Mutating a minibinder against a putative phosphoglycerate mutase

The target is a putative phosphoglycerate mutase from Micrococcales.

Target sequence: MIAAIPGPSERLMLSKNPKRLIVLRHGQTTHNAGGIWQGQLDTELSEVGLQQAAAAATVLAERTPDVVRSSDLRRAYATAQAVVGLTGQDIESDPRLREINVGEWQGKSGEEVRERHGAELDAIARGEDVRRGETGETVAEVAARALAATKDLIDELPVGGLGLIVTHGVAGRALAASLVGIDLHAAWLALGGLHNCHWVELSEGAHGWRIEKWNAHA

Starting binder sequence: MKKVIKKLRKAVREVYEEIKSGKNSEKIAEEKLEIIEKIYEKRPEEEVQELAPYYQQMIFLIKLIKR

Folding the sequences together gives this model.
Amino acid sequence: MIAAIPGPSERLMLSKNPKRLIVLRHGQTTHNAGGIWQGQLDTELSEVGLQQAAAAATVLAERTPDVVRSSDLRRAYATAQAVVGLTGQDIESDPRLREINVGEWQGKSGEEVRERHGAELDAIARGEDVRRGETGETVAEVAARALAATKDLIDELPVGGLGLIVTHGVAGRALAASLVGIDLHAAWLALGGLHNCHWVELSEGAHGWRIEKWNAHA
Amino acid sequence: MKKVIKKLRKAVREVYEEIKSGKNSEKIAEEKLEIIEKIYEKRPEEEVQELAPYYQQMIFLIKLIKR
């Protein structure tokens, strides 16, 4: 089969390849399965989480990401290891990609937090950016640090390059919303939470970044 | 520990590349799995956690081959 040679106009369009990102939430942890607030507690993937990561890795390795960057928390790093185990790349970790610090809620069940902090949980459900666990972070603070890490990664990508970011549920939604310029309150109400080992696909368009897929999966 | 991780990653990658090439990879995958299982079973719990992603990846690849 003889491939057609693209014309000058088509070659110009093909040479202008947008940068792309995939933002992957780590696989299930034992604390996810038990409904426990993790925050920056350094929890591990469950057996289900490892299976999820293995499945996602076969899809994502085929995308041949140019850069793989991960939260330094074990659950995210282990999920990235499944991908780079197939691609042969090294992983660079970045603590700016960590999950929201949940302060005093760390390690508590949803029931335990609701008993003392029900009003705060209700406010969060309405999209208010309540500081988690009194001493933790707001979503806005997470968005700021995760976006900074993402912009550094984007700057490292070659023309038309693909970056893979392995991160967490709150961090991933906050990052995606901030990158595309959606107000965090609106994003919290409109976009469902990322499931374990689901991902967001984003591309850089003429007028900014665009979400192409939300909650994609293997 | 680094040598073991490199060995596991190499085994996983070799099986993956065989699958991608369209070759019959079942024999190679079973041979690599036996090696990995012996390594995995002998390790202290904390070392097992570092190896788990590669072990589970191998299990997943073998399931793909066998359906």

All structures and binding outcomes here are computational estimates, and none has been measured.

The first candidate carries A52Y, in the binder's third helix, where alanine rests against target L50. With A52Y installed, the binder is predicted to be inferior to the starting design, which remains the incumbent, or best design so far. The tyrosine keeps L50 and adds a hydrogen bond to target E47, and binder Q57 reaches target A82, but binder R13, Q49 and P53 each lose a contact. The ring may win its bond by shifting the rest of the interface.

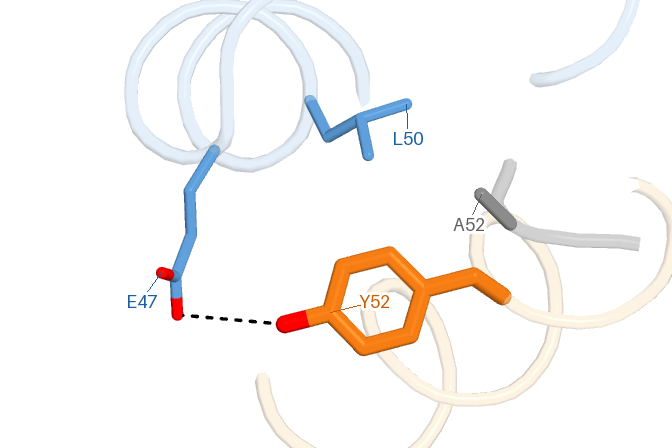
A52Y beside target E47 and L50, with the old side chain in gray, the new one in orange and target residues in blue. In every panel, a dashed line is a polar contact in that particular model; the text goes by what most predictions agree on, which may be fewer bonds.

Q56Y changes a glutamine one turn along the same helix, which also lies against target L50. Predicted affinity rises sharply, and this candidate becomes the incumbent. The tyrosine packs against target E47, L50 and Q51 and hydrogen bonds to E47. Its broad ring probably covers more of the target helix than glutamine can, and it does so without costing contacts elsewhere.

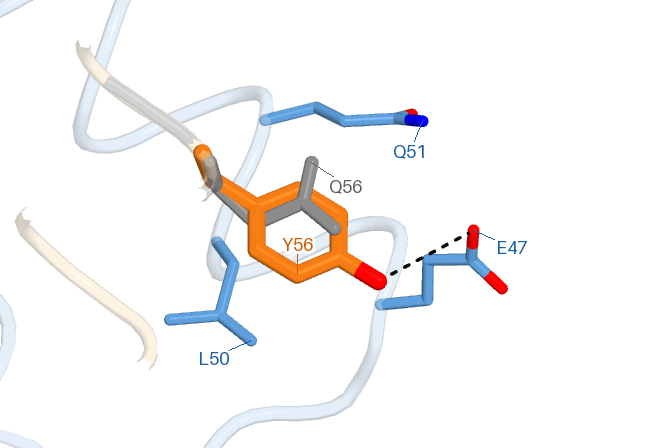
Q56Y with target E47, L50 and Q51.

Y56I exchanges that tyrosine, with its hold on target E47, L50 and Q51, for a branched aliphatic residue. The binder is now expected to bind far less readily, so Y56 stays. Isoleucine touches L50 and Q51 but loses E47 entirely. Hydrophobicity alone seems insufficient here without the reach and flat face of the ring.

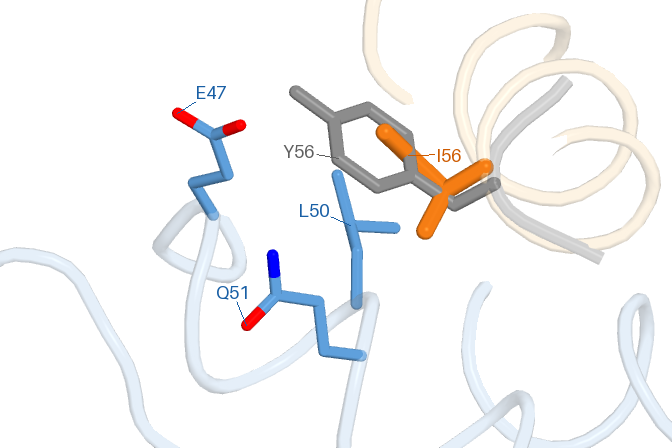
Y56I with target E47, L50 and Q51.

Y40I/F60Y pairs two mutations. Binder Y40, in the second helix, has no lasting contact with the target, while F60, in the third, lies over target A54, A55 and T58. With both installed, the binder is predicted to be superior, and both are carried forward. I40 makes no lasting contact either, Y60 covers the same residues as before, and binder Q49 loses its hydrogen bond to target E44. These contacts do not explain the gain, and neither mutation can be credited alone.

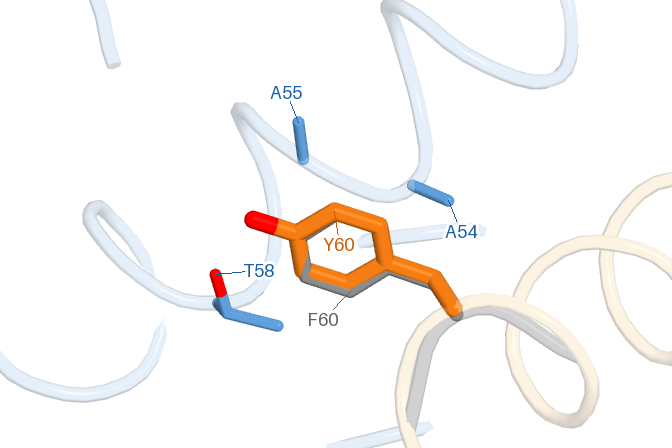
F60Y with target A54, A55 and T58.

R13K/Y60H alters a first-helix arginine that lies along target L86, T87 and G88, together with the tyrosine over target A54, A55 and T58. Computed affinity is about level, and the incumbent stands. K13 touches G88 and hydrogen bonds to the T87 backbone, while H60 keeps the tyrosine's partners. Binder Q57 moves its hydrogen bond from the backbone of target A54 to that of A82, and binder L61 meets target L86. Keeping a positive charge and a ring may be enough, although opposing effects could also cancel.

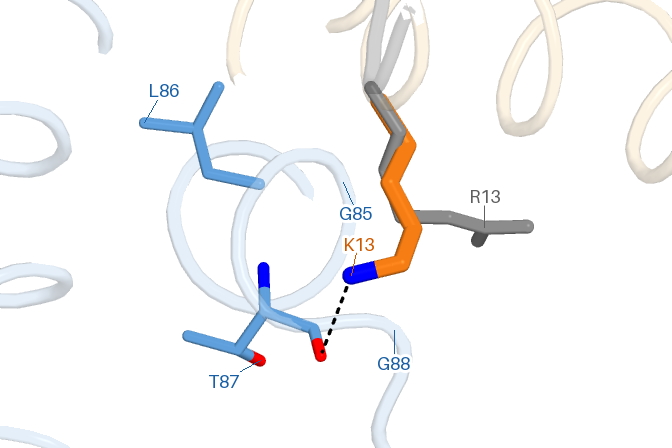
R13K with target G85, L86, T87 and G88.

P53K replaces a third-helix proline that nestles among target L50, A78 and Q81. The binder is now predicted to engage the target far less readily, and the proline is retained. The modelling yields no reliable placement for this candidate, so its contacts cannot be read. A long, charged side chain is plausibly hard to fit into a compact, largely nonpolar site.

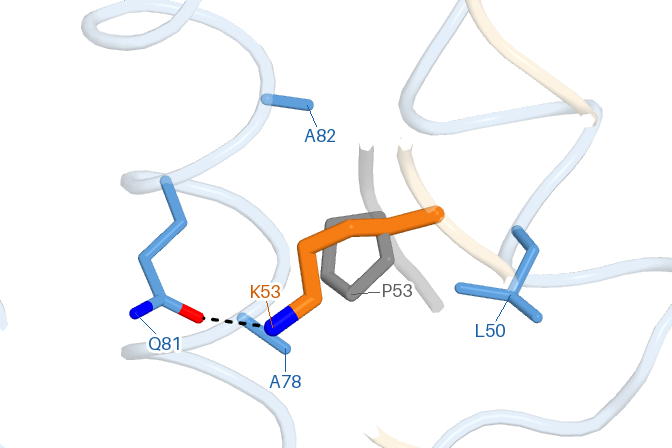
P53K with target L50, A78, Q81 and A82.

P53W puts a large aromatic residue in the same proline's place among target L50, A78 and Q81. With P53W installed, the binder is expected to prove much inferior, and the incumbent holds. Tryptophan lies against target Q81, A82 and G85, leaving L50 and A78. Binder A52 also loses L50, and binder R9 loses its hydrogen bonds to the target backbone. The indole appears too bulky for the site and may displace the binder.

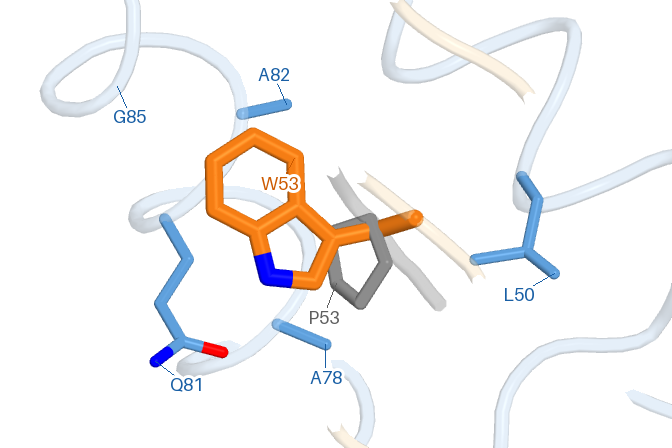
P53W with target L50, A78, Q81, A82 and G85.

K20L changes a first-helix lysine that makes no persistent contact with the target. Predicted affinity is essentially flat, and the mutation is not kept. Leucine finds no regular partner either, although binder L61 comes against target L86. The position probably lies too far toward the edge of the interface for this exchange to matter.

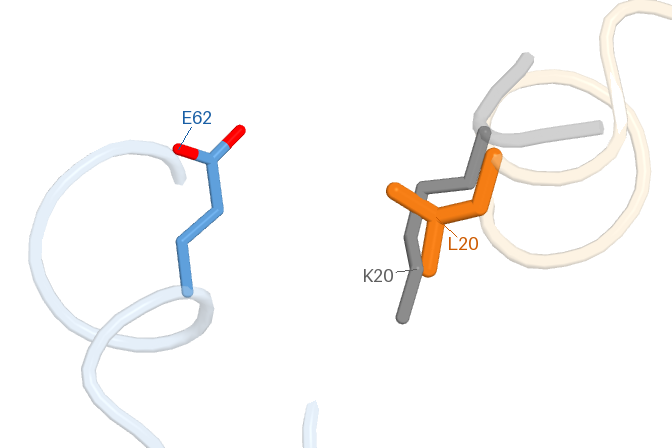
K20L with target E62.

K20I/P53A changes that same peripheral lysine and also the proline seated on target L50, A78 and Q81. The modelled binder now binds much less readily, and neither mutation is adopted. I20 has no stable contact, and A53 only grazes L50. Binder A52 and Y54 lose their packing, while binder Q57 and L64 pick up target A82 and T58, respectively. Loss of the proline is the likelier cause, given that leucine is tolerated at position 20, but this pair does not isolate it.

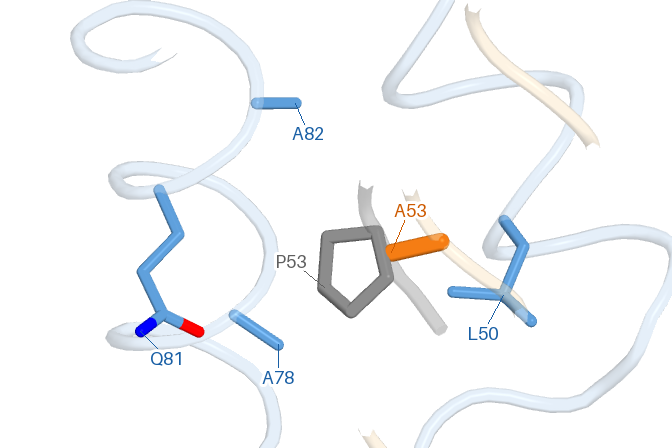
P53A with target L50, A78, Q81 and A82.

R9V replaces a first-helix arginine that touches target V84 and hydrogen bonds to the backbones of V84 and Q89. With R9V installed, the binder is predicted to be superior, and it becomes the incumbent. Valine gives up those bonds and sits against target G85, while binder L61 gains target L86. A small nonpolar group may suit the exposed surface at a glycine, and it avoids the cost of ordering and desolvating an arginine. The L61 contact is unlikely to be the whole reason, since it also appears in candidates that bring no gain.

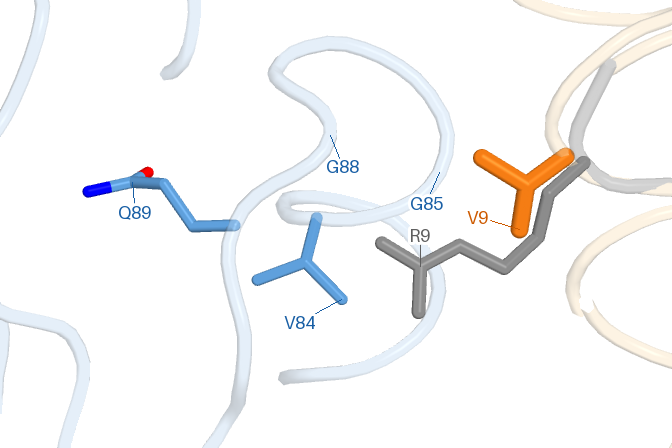
R9V with target V84, G85, G88 and Q89.

Y16F removes the hydroxyl from a first-helix tyrosine that leans on target L86. Computed affinity stays about the same, so Y16 remains. Phenylalanine keeps L86 and adds target A61, while binder Y56 loses its hydrogen bond to target E47. The ring seems to do most of the work at position 16, though a gain in packing could be offsetting the lost bond.

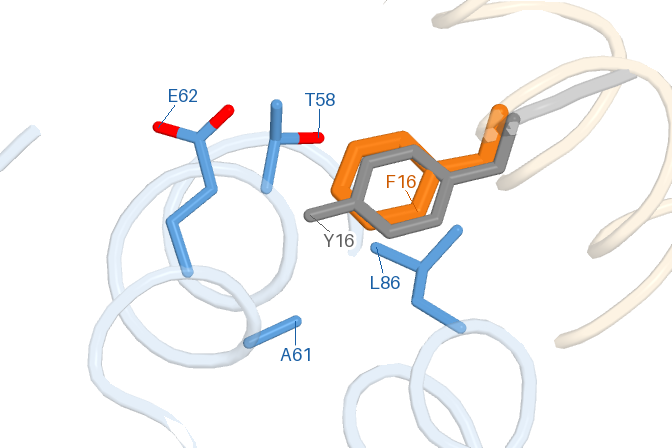
Y16F with target T58, A61, E62 and L86.

Y56I is tried again, now alongside V9, I40 and Y60, with the tyrosine still bonded to target E47 and spread over E47, L50 and Q51. The binder is expected to bind less readily than the incumbent, which keeps Y56. Isoleucine again reaches only L50 and Q51. The penalty is milder than before, but the intervening mutations apparently do not make up for the missing ring.

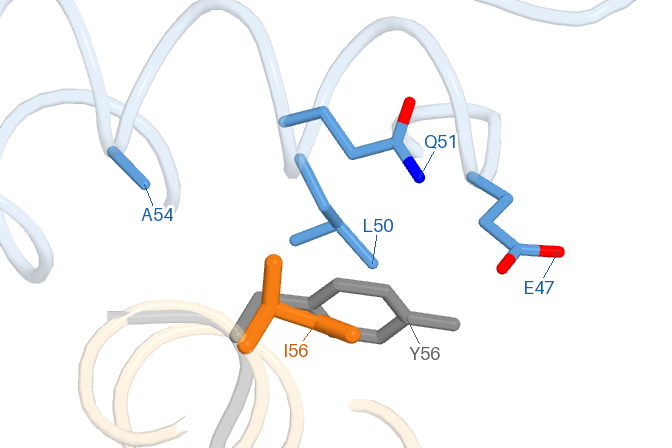
Y56I with target E47, L50, Q51 and A54.

Y54N shortens a third-helix tyrosine that covers target Q81 and G85 and hydrogen bonds to Q81. With Y54N installed, the binder is predicted to be far inferior, and the mutation is dropped. No dependable bound arrangement emerges, so the reason must be inferred from the incumbent. An aromatic ring can lie close against a helix at a glycine, and a short polar amide probably cannot replace that surface.

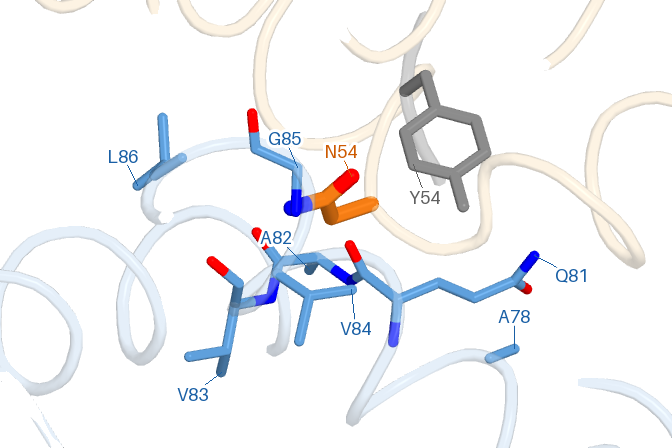
Y54N laid onto the incumbent's pose, with target A78, Q81, A82, V83, V84, G85 and L86.

Y56N makes the same exchange at the tyrosine that spans target E47, L50 and Q51. Predicted affinity falls steeply, and the incumbent is unchanged. Asparagine touches only L50. Binder V9 and A52 also lose their packing, and binder Y54 loses its hydrogen bond to target Q81. With glutamine, isoleucine and asparagine all behind tyrosine, broad coverage of this patch looks more important than polarity or hydrophobicity as such.

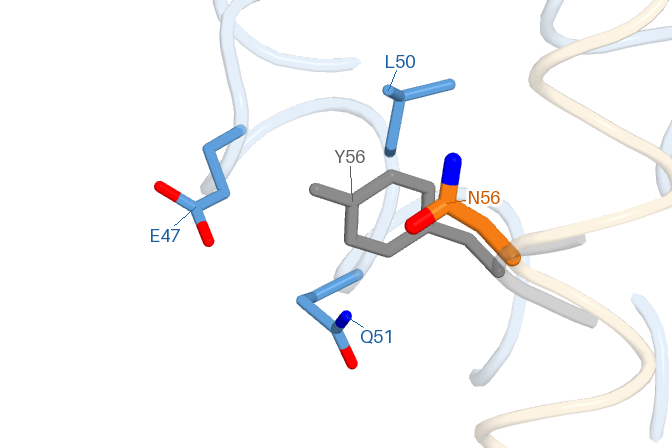
Y56N with target E47, L50 and Q51.

L61V trims a third-helix leucine that meets target L86. The binder is now computed to bind less readily, so L61 is kept. Valine only brushes L86, and a new salt bridge between binder K20 and target E62 does not make up the difference. The shorter reach probably weakens the nonpolar contact, and valine's lower helix propensity may add to the cost.

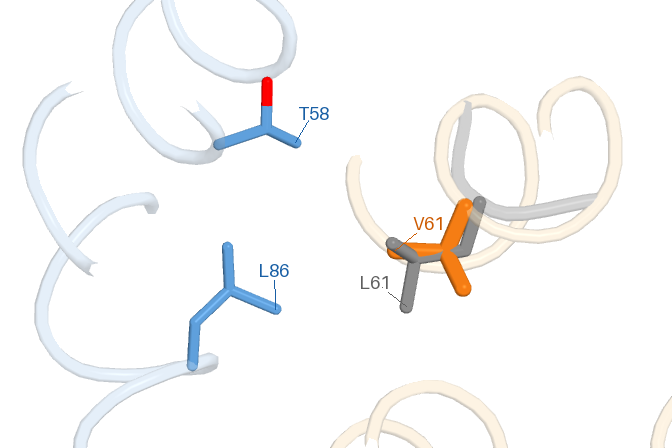
L61V with target T58 and L86.

Q57A cuts back a third-helix glutamine that touches target A54 and L86 and hydrogen bonds to the A54 backbone. With Q57A installed, the binder is predicted to be roughly equivalent, and the incumbent retains Q57. Alanine keeps only a faint contact with A54. The glutamine's interactions may do little more than repay the cost of removing its amide from water, which would explain how a well-connected residue can be dispensable.

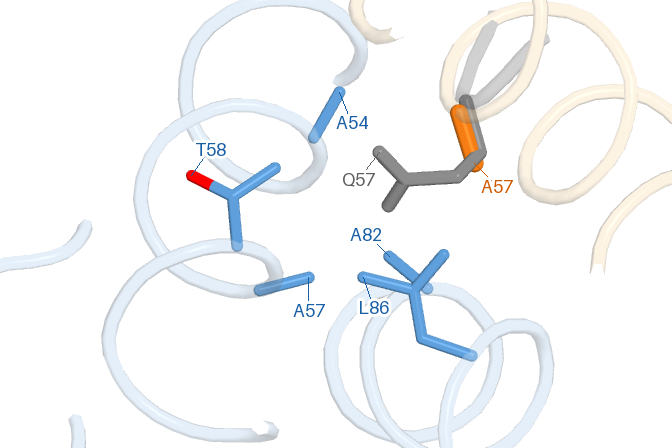
Q57A with target A54, A57, T58, A82 and L86.

P53H offers a polar aromatic ring in place of the proline among target L50, A78 and Q81. Modelled affinity drops sharply, and the proline stays. Histidine touches and hydrogen bonds to Q81 but leaves L50 and A78, while binder V9, E50 and A52 each lose a contact. Like the other replacements here, it suggests that the site favors proline's compact shape, and that a new hydrogen bond is a poor trade for that fit.

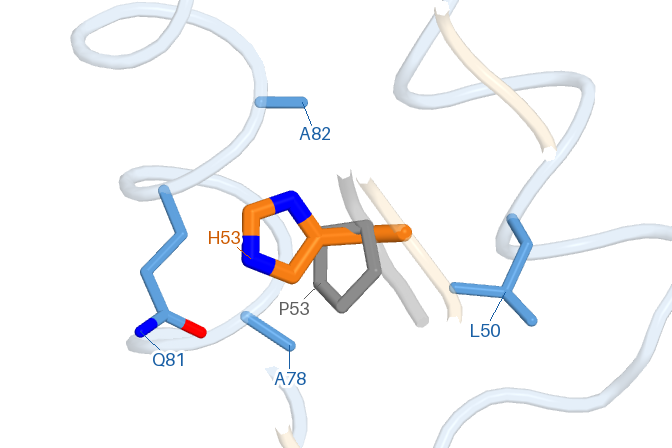
P53H with target L50, A78, Q81 and A82.

R13L replaces the arginine that lies along target L86, T87 and G88 and hydrogen bonds to the backbones of L86 and T87. The binder is now expected to bind less readily, and R13 is retained. Leucine touches only L86. Binder L61 loses its own contact with L86, though binder Q49 regains a hydrogen bond to target E44. A target helix ends at T87, and its exposed carbonyls probably favor a positively charged donor, which would also fit the tolerance of lysine in R13K/Y60H.

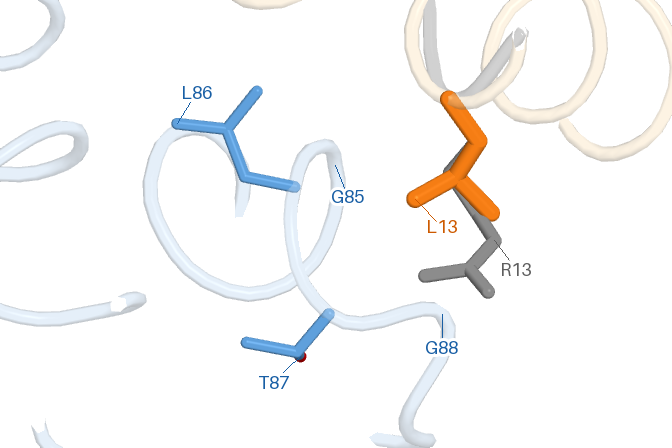
R13L with target G85, L86, T87 and G88.

The best design overall carries R9V/Y40I/Q56Y/F60Y. It is predicted to bind far better than the starting design, and its interface is modelled with confidence.

Final binder sequence: MKKVIKKLVKAVREVYEEIKSGKNSEKIAEEKLEIIEKIIEKRPEEEVQELAPYYYQMIYLIKLIKR

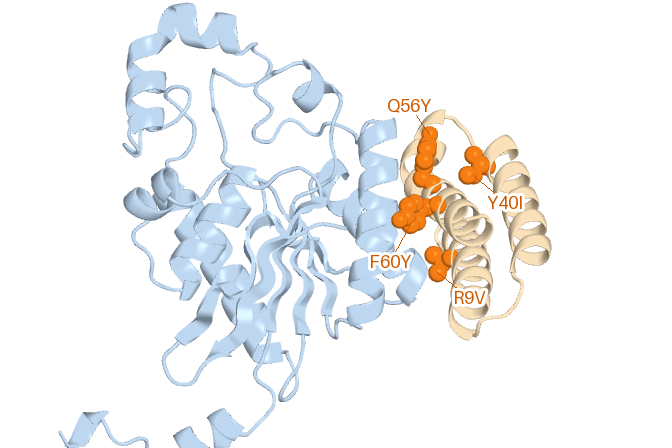
The final complex, with the target in pale blue, the binder in pale orange and the side chains that differ from the start as orange spheres.

The predictions favor a binder whose third helix carries the interface through P53, Y54 and Y56. Position 53 is best served by a compact proline among target L50, A78 and Q81, position 54 by a tyrosine over target Q81 and G85, and position 56 by a tyrosine across target E47, L50 and Q51. Around them, the preference is for a small residue at 52 and a leucine at 61, long enough to reach target L86. Every residue tried at 60 presents a ring to target A54, A55 and T58, but the benefit of tyrosine there is not separated from that of Y40I.

On the first helix, the predictions favor a small nonpolar residue at 9 against target G85 and a positively charged hydrogen bond donor at 13 beside the end of the target helix. Binder positions 16, 20 and 57 tolerate the single mutations tried. The changes to avoid are replacing the proline, adding bulk at 52, exchanging the tyrosines at 54 and 56 for smaller side chains, shortening 61 and making 13 nonpolar. Across these models, an added hydrogen bond or salt bridge does not compensate for disturbed packing.